Notebook on a helical minibinder for a DUF3848 domain-containing protein

The surface covered here is a mostly helical, largely nonpolar face of a DUF3848 domain-containing protein from Oscillospiraceae, joined by one tryptophan from a loop. The sequence used may be one domain of a longer protein.

Target sequence: MDYCKELQDKLEESYHQLIQRWMASTSEQLIEAAEEISAAQFIYHNLADSIHEEDAAFLFHLDDPLETMTNKWIEENGWGIVHDEEIRHCIYSLREETEEFCMEPQL

The binder is a 73-residue minibinder.

Starting binder sequence: SLAEEVERKLESGEMTPEEVKELAAAYLVEFLYIVQNEEEEMDEEEIEAAQEALREAEVLAIIAREAERRQRQ

Structure prediction before any mutation:
């Protein structure tokens, strides 16, 4: 399986749903969402080019990789940061959180 | 630049922070129009135009929040 291509398809679907939500928003809602809009746009256009297949596989198996990465980006960086290497740092942080949780026995 | 002009107008009283927020919202609407019109993947020129609109909105929103903070103190 080409996880980079499969991940891109998931990102595109999620991104279009976000665009529709924002198109339905009031001006006040758009201003409140501006940080999310900026982060989602950046992640959508730069994520696949910034990662290796292993990271793509990890992200592909998340329910909503775009939403998860967007929220993590905002939490870690805020507005106006456009450094590609920070994308990998967000994935690394998500892996630690997920692996810590998933390392516990599930019966 | 637009940011410099807006900051000058805020200092002179020609604009209020609410007016700057409305301008920022206008750039967000422009962004949405650009990305909504794609029937296929956007080309790089369209992507750059959308990113520019978002950058303007970000800068203006920051300026407006700072201006509101100063008015409260």
């Amino acid at each position: 399986m080409d996880y980079c291509k499969e991940l891109q398809d998931k990102l595109e679907e999620s991104y279009h749903q976000l665009i529709q939500r924002w198109m339905a928003s009031t001006s006040e809602q758009l201003i409140e969402a501006a940080e999310e809009i900026s982060a989602a746009q950046f992640i959508y256009h730069n994520l696949a080019d910034s990662i290796h297949e292993e990271d793509a596989a990890f992200l592909f198996h998340l329910d909503d990789p775009l939403e998860t990465m967007t929220n993590k980006w905002i939490e870690e960086n805020g507005w106006g940061i456009v450094h590609d290497e920070e994308i990998r740092h967000c994935i690394y942080s998500l892996r630690e959180e997920t692996e810590e949780f998933c390392m516990e026995p599930q019966l | 630049s637009l940011a410099e002009e807006v900051e000058r107008k805020l200092e002179s009283g020609e604009m209020t922070p609410e007016e700057v927020k409305e301008l920022a919202a206008a750039y967000l609407v422009e962004f949405l129009y650009i990305v909504q019109n794609e029937e296929e993947e956007m080309d790089e020129e369209e992507i750059e135009a959308a990113q520019e609109a978002l950058r303007e909105a970000e800068v203006l929103a920051i300026i407006a929040r700072e201006a509101e903070r100063r008015q409260r103190q």

On the target, the helical part of the site runs from Tyr15 to Met23 and from Ser27 to Gln41, and the loop residue is Trp79. The binder meets it with helices 2 and 3. In the starting model, binder Leu32 sits among target Ile19, Trp22, Met23 and Leu30, binder Phe31 and Leu54 lie against target Ile37 and Gln41, and binder Glu58 hydrogen-bonds to target Ser38. Nothing here was measured in a lab: structures and outcomes alike are computed, each effect being called from a structure prediction model's own rating of the interface. Each mutant is compared with the parent sequence, meaning the best design so far.

1. Mutant E39F with A57G. Flag on the pair: possible affinity gain, a plain one by prediction. Binder Glu39, on helix 2, has no steady target contact, while Phe39 rests against target His16. On helix 3, Ala57 only grazes target Trp79, and Gly57 loses even that. Nearby Ala61 moves from target Trp79 to Ile31. The aromatic ring probably helps by adding nonpolar contact, but the two mutations are not separated. Both pass into the parent sequence.

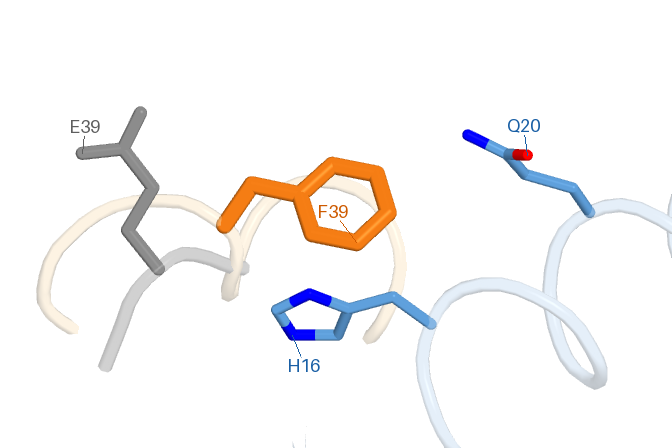
Close-up of E39F, with the old side chain in gray, the new one in orange and target residues His16 and Gln20 in blue. Each close-up shows one of several predicted models, with close polar atoms joined by dashes; the text follows the consensus of the predictions, so the two can differ.

2. Mutant L32I with A61E. The predicted binding outcome for the pair, with the parent sequence as the point of comparison, is a large loss. Binder Leu32, on helix 2, had packed against target Ile19, Trp22, Met23 and Leu30, and Ala61, on helix 3, against target Ile31. The model cannot place the mutant reliably, so its new contacts are unreadable. A charged Glu61 facing a nonpolar isoleucine is a likely mismatch, though Ile32 may share the blame. The parent sequence stands.

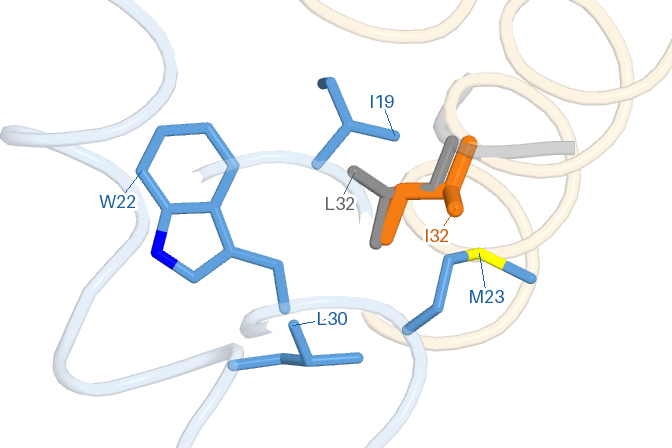
Close-up of L32I, the variant laid onto the earlier design's pose, with target residues Ile19, Trp22, Met23 and Leu30.

3. Mutant E4T with L32R. The effect of the pair on predicted target engagement: greatly reduced relative to the parent sequence. Binder Glu4, on helix 1, had no steady target contact. Leu32 had its four nonpolar neighbors on the target, and again no trustworthy pose remains to show what replaces them. Arginine probably fails here because it brings a positive charge into nonpolar surroundings, although E4T was not tested apart. Neither mutation is kept.

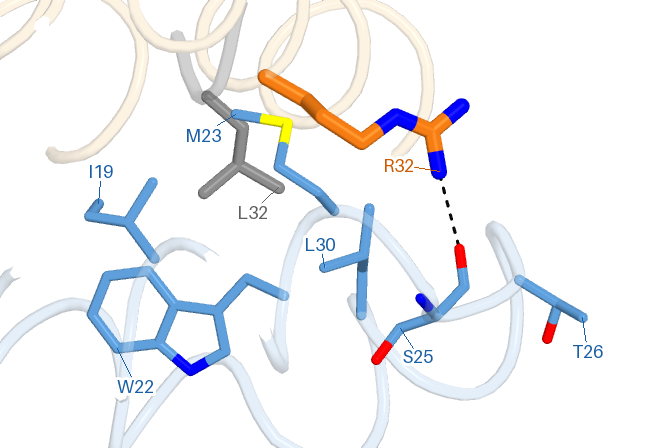
Close-up of L32R, with target residues Ile19, Trp22, Met23, Ser25, Thr26 and Leu30.

4. Mutant Q36D. For binding to the target, this single mutation is predicted to be neutral. Binder Gln36, on helix 2, lightly touches target Ile19 and Met23. Asp36 hydrogen-bonds to target Gln20 and packs against Met23, giving up Ile19. The new polar contact may simply offset the lost nonpolar one. The parent sequence keeps Gln36.

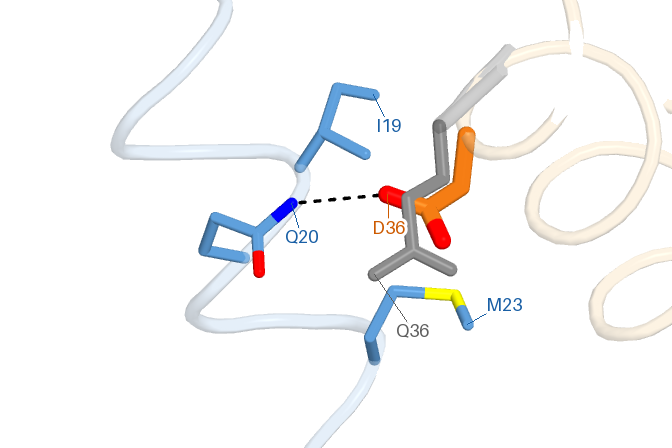
Close-up of Q36D, with target residues Ile19, Gln20 and Met23.

5. Mutant P17A with D43S. Flag on the pair: possible affinity gain, again a plain one by prediction. Binder residue 17 is on helix 2 and residue 43 in a loop, and neither has a steady target contact before or after the change. The contacts therefore do not explain the result, and the mutations cannot be credited separately. Both are carried forward.

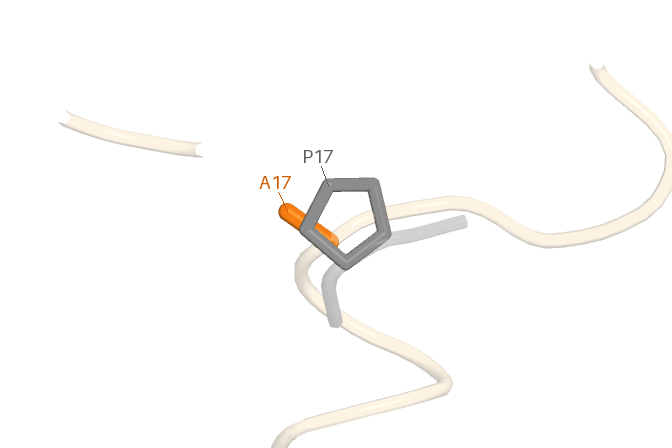
Close-up of P17A, with no target residue near enough to be drawn.

6. Mutant K9R with Q36D and F39L. The predicted binding outcome for the trio, with the parent sequence as the point of comparison, is a loss. Binder residue 9, on helix 1, has no steady target contact as lysine or arginine. Gln36 had brushed target His16, Ile19 and Met23; Asp36 again hydrogen-bonds to target Gln20 and packs against Met23. Phe39 had leaned on target Glu12, and Leu39 reaches nothing steadily. Since Q36D alone was neutral in an earlier parent sequence, the lost aromatic ring is the likelier cause, though not a proven one. None of the three is kept.

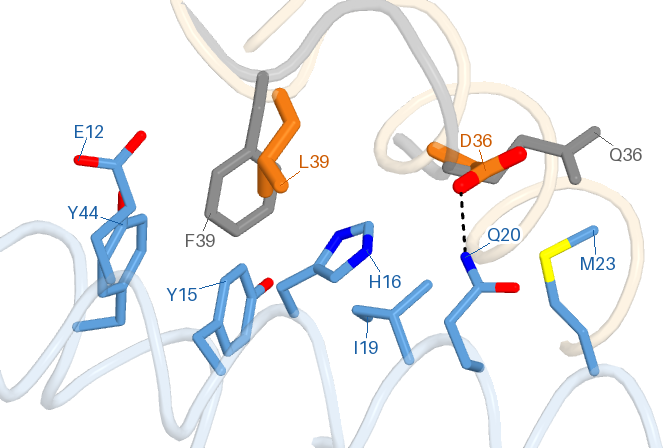
Close-up of Q36D and F39L, with target residues Glu12, Tyr15, His16, Ile19, Gln20, Met23 and Tyr44.

7. Mutant E58V. The effect of this single mutation on predicted target engagement: improved relative to the parent sequence. Binder Glu58, on helix 3, hydrogen-bonds to target Ser38 and packs against Trp79. Val58 gives up the hydrogen bond but packs against target Ala34, Ser38 and Trp79. An uncharged, nonpolar side chain probably suits Ala34 and Trp79 better than a carboxylate does. Val58 joins the parent sequence.

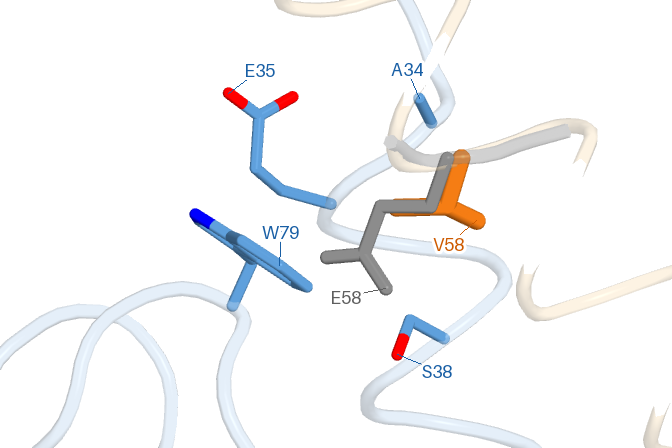
Close-up of E58V, with target residues Ala34, Glu35, Ser38 and Trp79.

8. Mutant F31Q with F39Y. For binding to the target, the pair is predicted to be strongly detrimental. Both positions are on binder helix 2. Phe31 had packed against target Ile37 and Gln41, and Phe39 against target His16; Gln31 and Tyr39 hold no steady contact. Binder Leu32 also loses target Ile19 and Leu30, while Gln36 trades Met23 for Ile19. Making both rings' positions more polar probably weakens the nonpolar packing, but the two shares are unknown. The parent sequence stands.

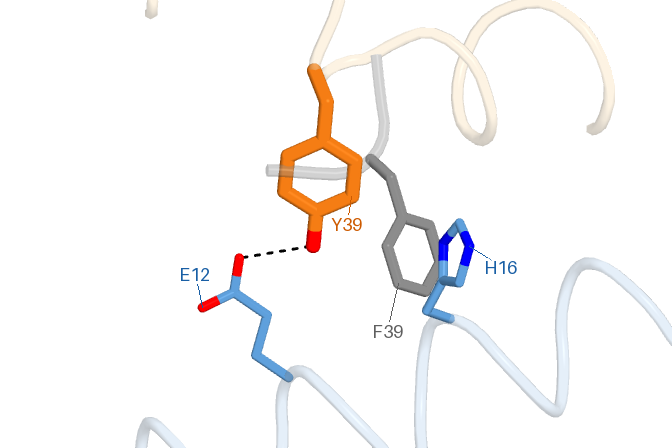
Close-up of F39Y, the old binder laid onto the new pose, with target residues Glu12 and His16.

9. Mutant L32A with I62H. Flag on the pair: possible affinity loss, and a large one by prediction. Binder Leu32 had filled the space among target Ile19, Trp22, Met23 and Leu30, and Ile62, on helix 3, had packed against target Trp79. The mutant's pose is too uncertain to read. Alanine is much smaller than leucine and probably leaves that space underfilled, though I62H may contribute. Neither mutation is kept.

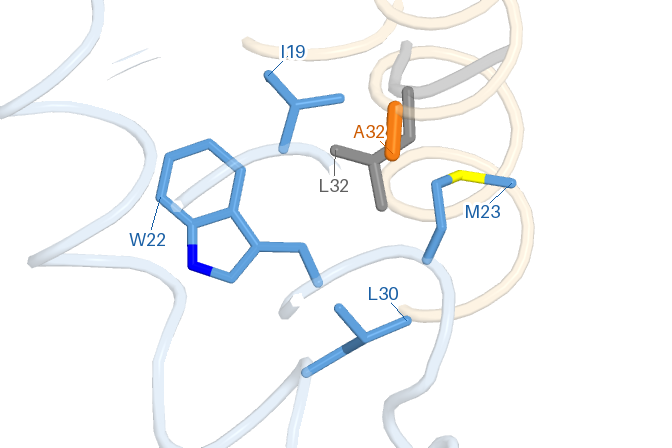
Close-up of L32A, with target residues Ile19, Trp22, Met23 and Leu30.

10. Mutant A61L. The predicted binding outcome for this single mutation, with the parent sequence as the point of comparison, is a loss. Binder Ala61 packs against target Ile31; Leu61 keeps that and adds Trp79, and binder Ala25 gains Ile31 too. Elsewhere, binder Lys21 loses its salt bridge with target Glu28, and Arg65 loses both its packing on Ile31 and its hydrogen bond to that residue's backbone. The larger side chain probably crowds its neighbors, costing more than it adds. Ala61 stays.

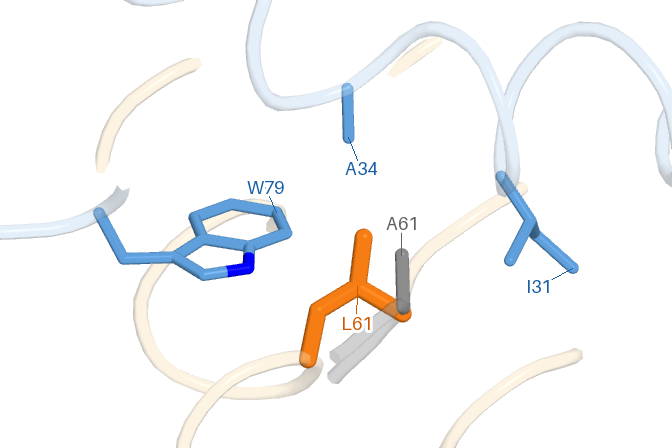
Close-up of A61L, with target residues Ile31, Ala34 and Trp79.

11. Mutant R65L. The effect of this single mutation on predicted target engagement: comparable to the parent sequence. Binder Arg65, on helix 3, packs against target Ile31, hydrogen-bonds to its backbone and forms a salt bridge with target Glu35. Leu65 keeps only the packing, and binder Gln36 loses target Met23. The contacts do not explain why so much can go at so little cost. The parent sequence keeps Arg65.

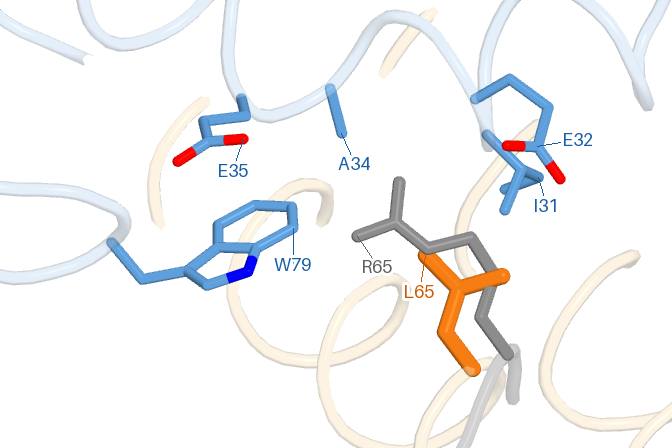
Close-up of R65L, with target residues Ile31, Glu32, Ala34, Glu35 and Trp79.

12. Mutant L32I with L54K and V58I. For binding to the target, the trio is predicted to be strongly detrimental. Binder Ile32 keeps target Trp22 and Met23 but loses Ile19 and Leu30. On helix 3, Leu54 had packed against target Ile37 and Gln41, whereas Lys54 only hydrogen-bonds to Gln41; Ile58 keeps Ser38 and Trp79 but loses Ala34. Binder Val35 and Phe39 also lose target Ile19 and His16. Less nonpolar packing is the probable cause, with no way to divide it among the three. None is kept.

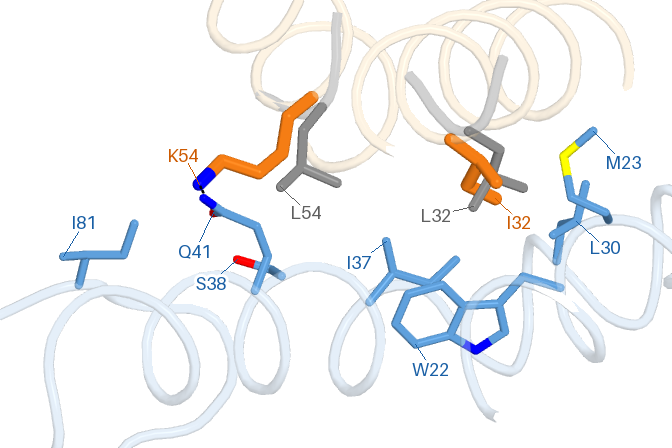
Close-up of L32I and L54K, with target residues Trp22, Met23, Leu30, Ile37, Ser38, Gln41 and Ile81.

13. Mutant A25I with L32V and E40N. Flag on the trio: possible affinity loss, a large one by prediction. All three positions are on binder helix 2. Ala25 had packed against target Ser27, Leu32 against its usual four residues, and Glu40 against nothing steadily. No dependable pose is available for the mutant. Valine is smaller than leucine and may fill the space at 32 poorly, but the bulkier Ile25 is also a candidate. The parent sequence stands.

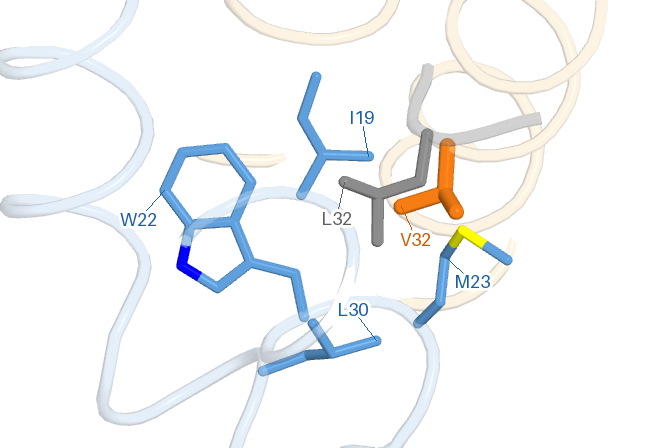
Close-up of L32V, with target residues Ile19, Trp22, Met23 and Leu30.

14. Mutant L32F with I62R. The predicted binding outcome for the pair, with the parent sequence as the point of comparison, is a loss. Binder Phe32 keeps target Ile19, Trp22, Met23 and Leu30 and adds Ile37, while Arg62 still packs against target Trp79, as Ile62 did. Contacts alone do not explain the drop. Phenylalanine's larger size may fit less comfortably, but that is a guess, and I62R is not isolated. Neither mutation is kept.

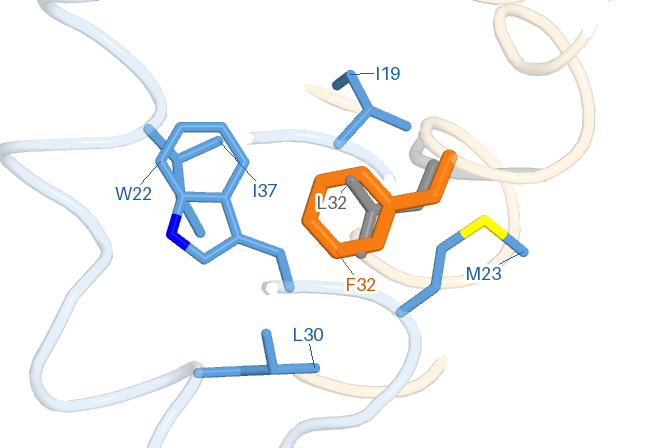
Close-up of L32F, with target residues Ile19, Trp22, Met23, Leu30 and Ile37.

15. Mutant R65Y. The effect of this single mutation on predicted target engagement: greatly reduced relative to the parent sequence. Tyr65 keeps the packing on target Ile31 but loses Arg65's hydrogen bond to that residue's backbone and its salt bridge with target Glu35. Leu65 lost the same two contacts without a penalty, so their absence is not enough to explain this result. The bulky aromatic ring itself may be the problem. Arg65 stays.

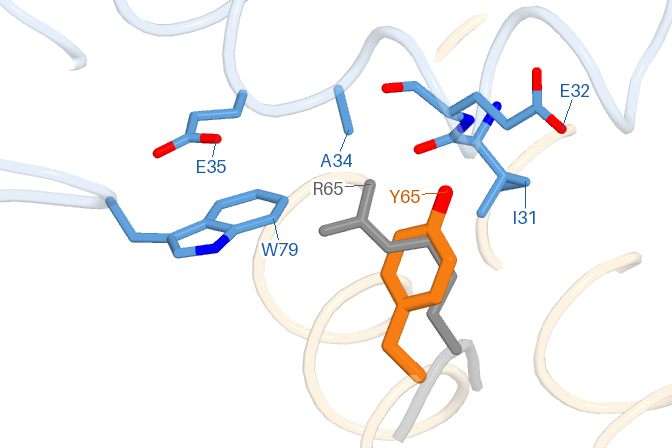
Close-up of R65Y, with target residues Ile31, Glu32, Ala34, Glu35 and Trp79.

16. Mutant K21L. For binding to the target, this single mutation is predicted to be strongly detrimental. Binder Lys21, on helix 2, forms a salt bridge with target Glu28. Leu21 packs against target Ile31 instead, and binder Arg65 loses its hydrogen bond to Ile31's backbone and its salt bridge with Glu35. Removing a positive charge that pairs with an acidic residue is the likely cost. Lys21 stays.

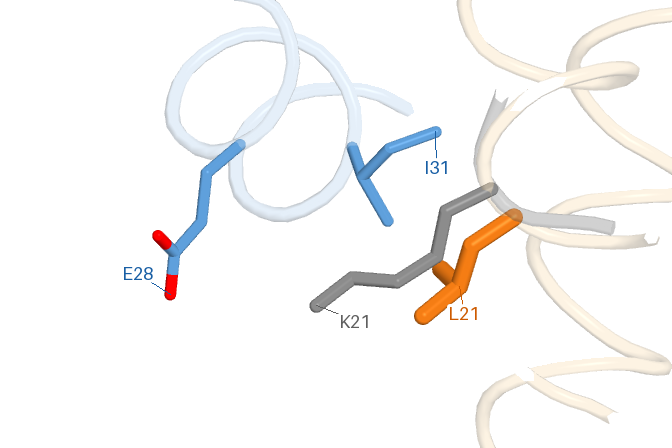
Close-up of K21L, with target residues Glu28 and Ile31.

17. Mutant Y33E with V35T and I62R. Flag on the trio: possible affinity gain, a plain one by prediction. On binder helix 2, Tyr33 had lightly touched target Met23, and Glu33 packs there more firmly; Val35 had packed against target Ile19, and Thr35 reaches Tyr15 as well. On helix 3, Arg62 keeps Ile62's packing on target Trp79 and adds a salt bridge with Glu35. That pairing of opposite charges probably helps, but the three mutations are not separated. All become part of the parent sequence.

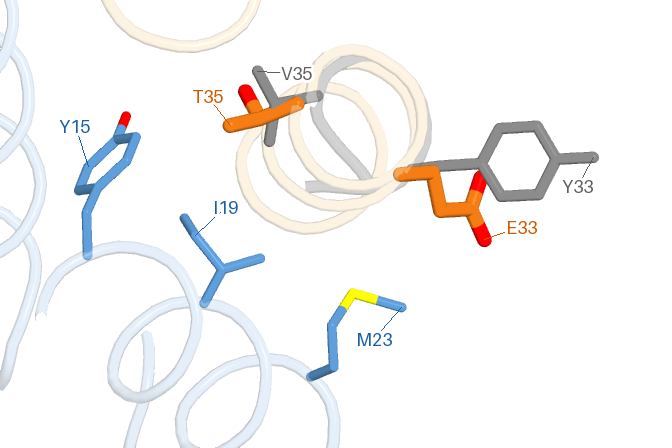
Close-up of V35T and Y33E, with target residues Tyr15, Ile19 and Met23.

This last mutant is the best design overall. It is predicted to be far better than the starting binder, with a confidently modelled interface.

Final binder sequence: SLAEEVERKLESGEMTAEEVKELAAAYLVEFLEITQNEFEEMSEEEIEAAQEALREGVVLARIAREAERRQRQ

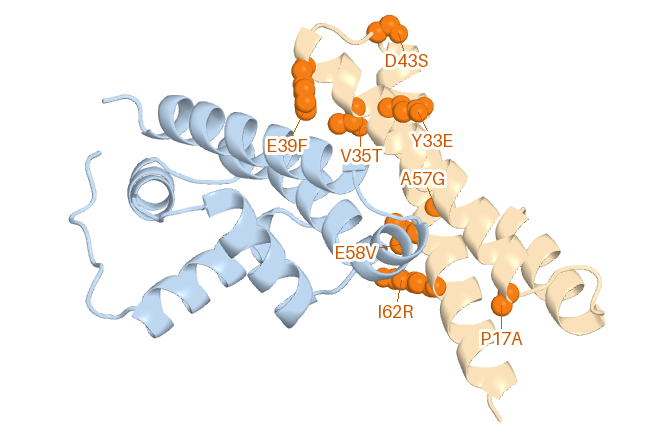
The whole final complex, with the target in pale blue, the binder in pale orange and the side chains that differ from the start as orange spheres.

What this target wants, as far as the predictions favor anything, is a nonpolar core on binder helix 2 with well-placed charges around it. Leucine at 32 is the clearest preference: isoleucine, valine, alanine, arginine and phenylalanine all came in losing mutants, though always with other mutations. Phenylalanine is favored at 31 and 39, and leucine at 54, with the same caution about grouped changes.

On helix 3, valine at 58 beats glutamate on its own. Position 61 favors small alanine: leucine alone loses, and glutamate fell in a pair. Lysine at 21 suits target Glu28, and replacing it with leucine is costly. Position 65 accepts arginine or leucine but not tyrosine, so bulk there is a risk. Arginine at 62 can pair with target Glu35, and Glu33 and Thr35 accompany it in the best design, but their separate worth is unknown. Position 36 tolerates glutamine or aspartate.

The things to avoid are polar or undersized replacements in the core, extra bulk at 61, and loss of the charge at 21. The gain from P17A with D43S is a reminder that changes away from the interface can matter for reasons the contacts do not show.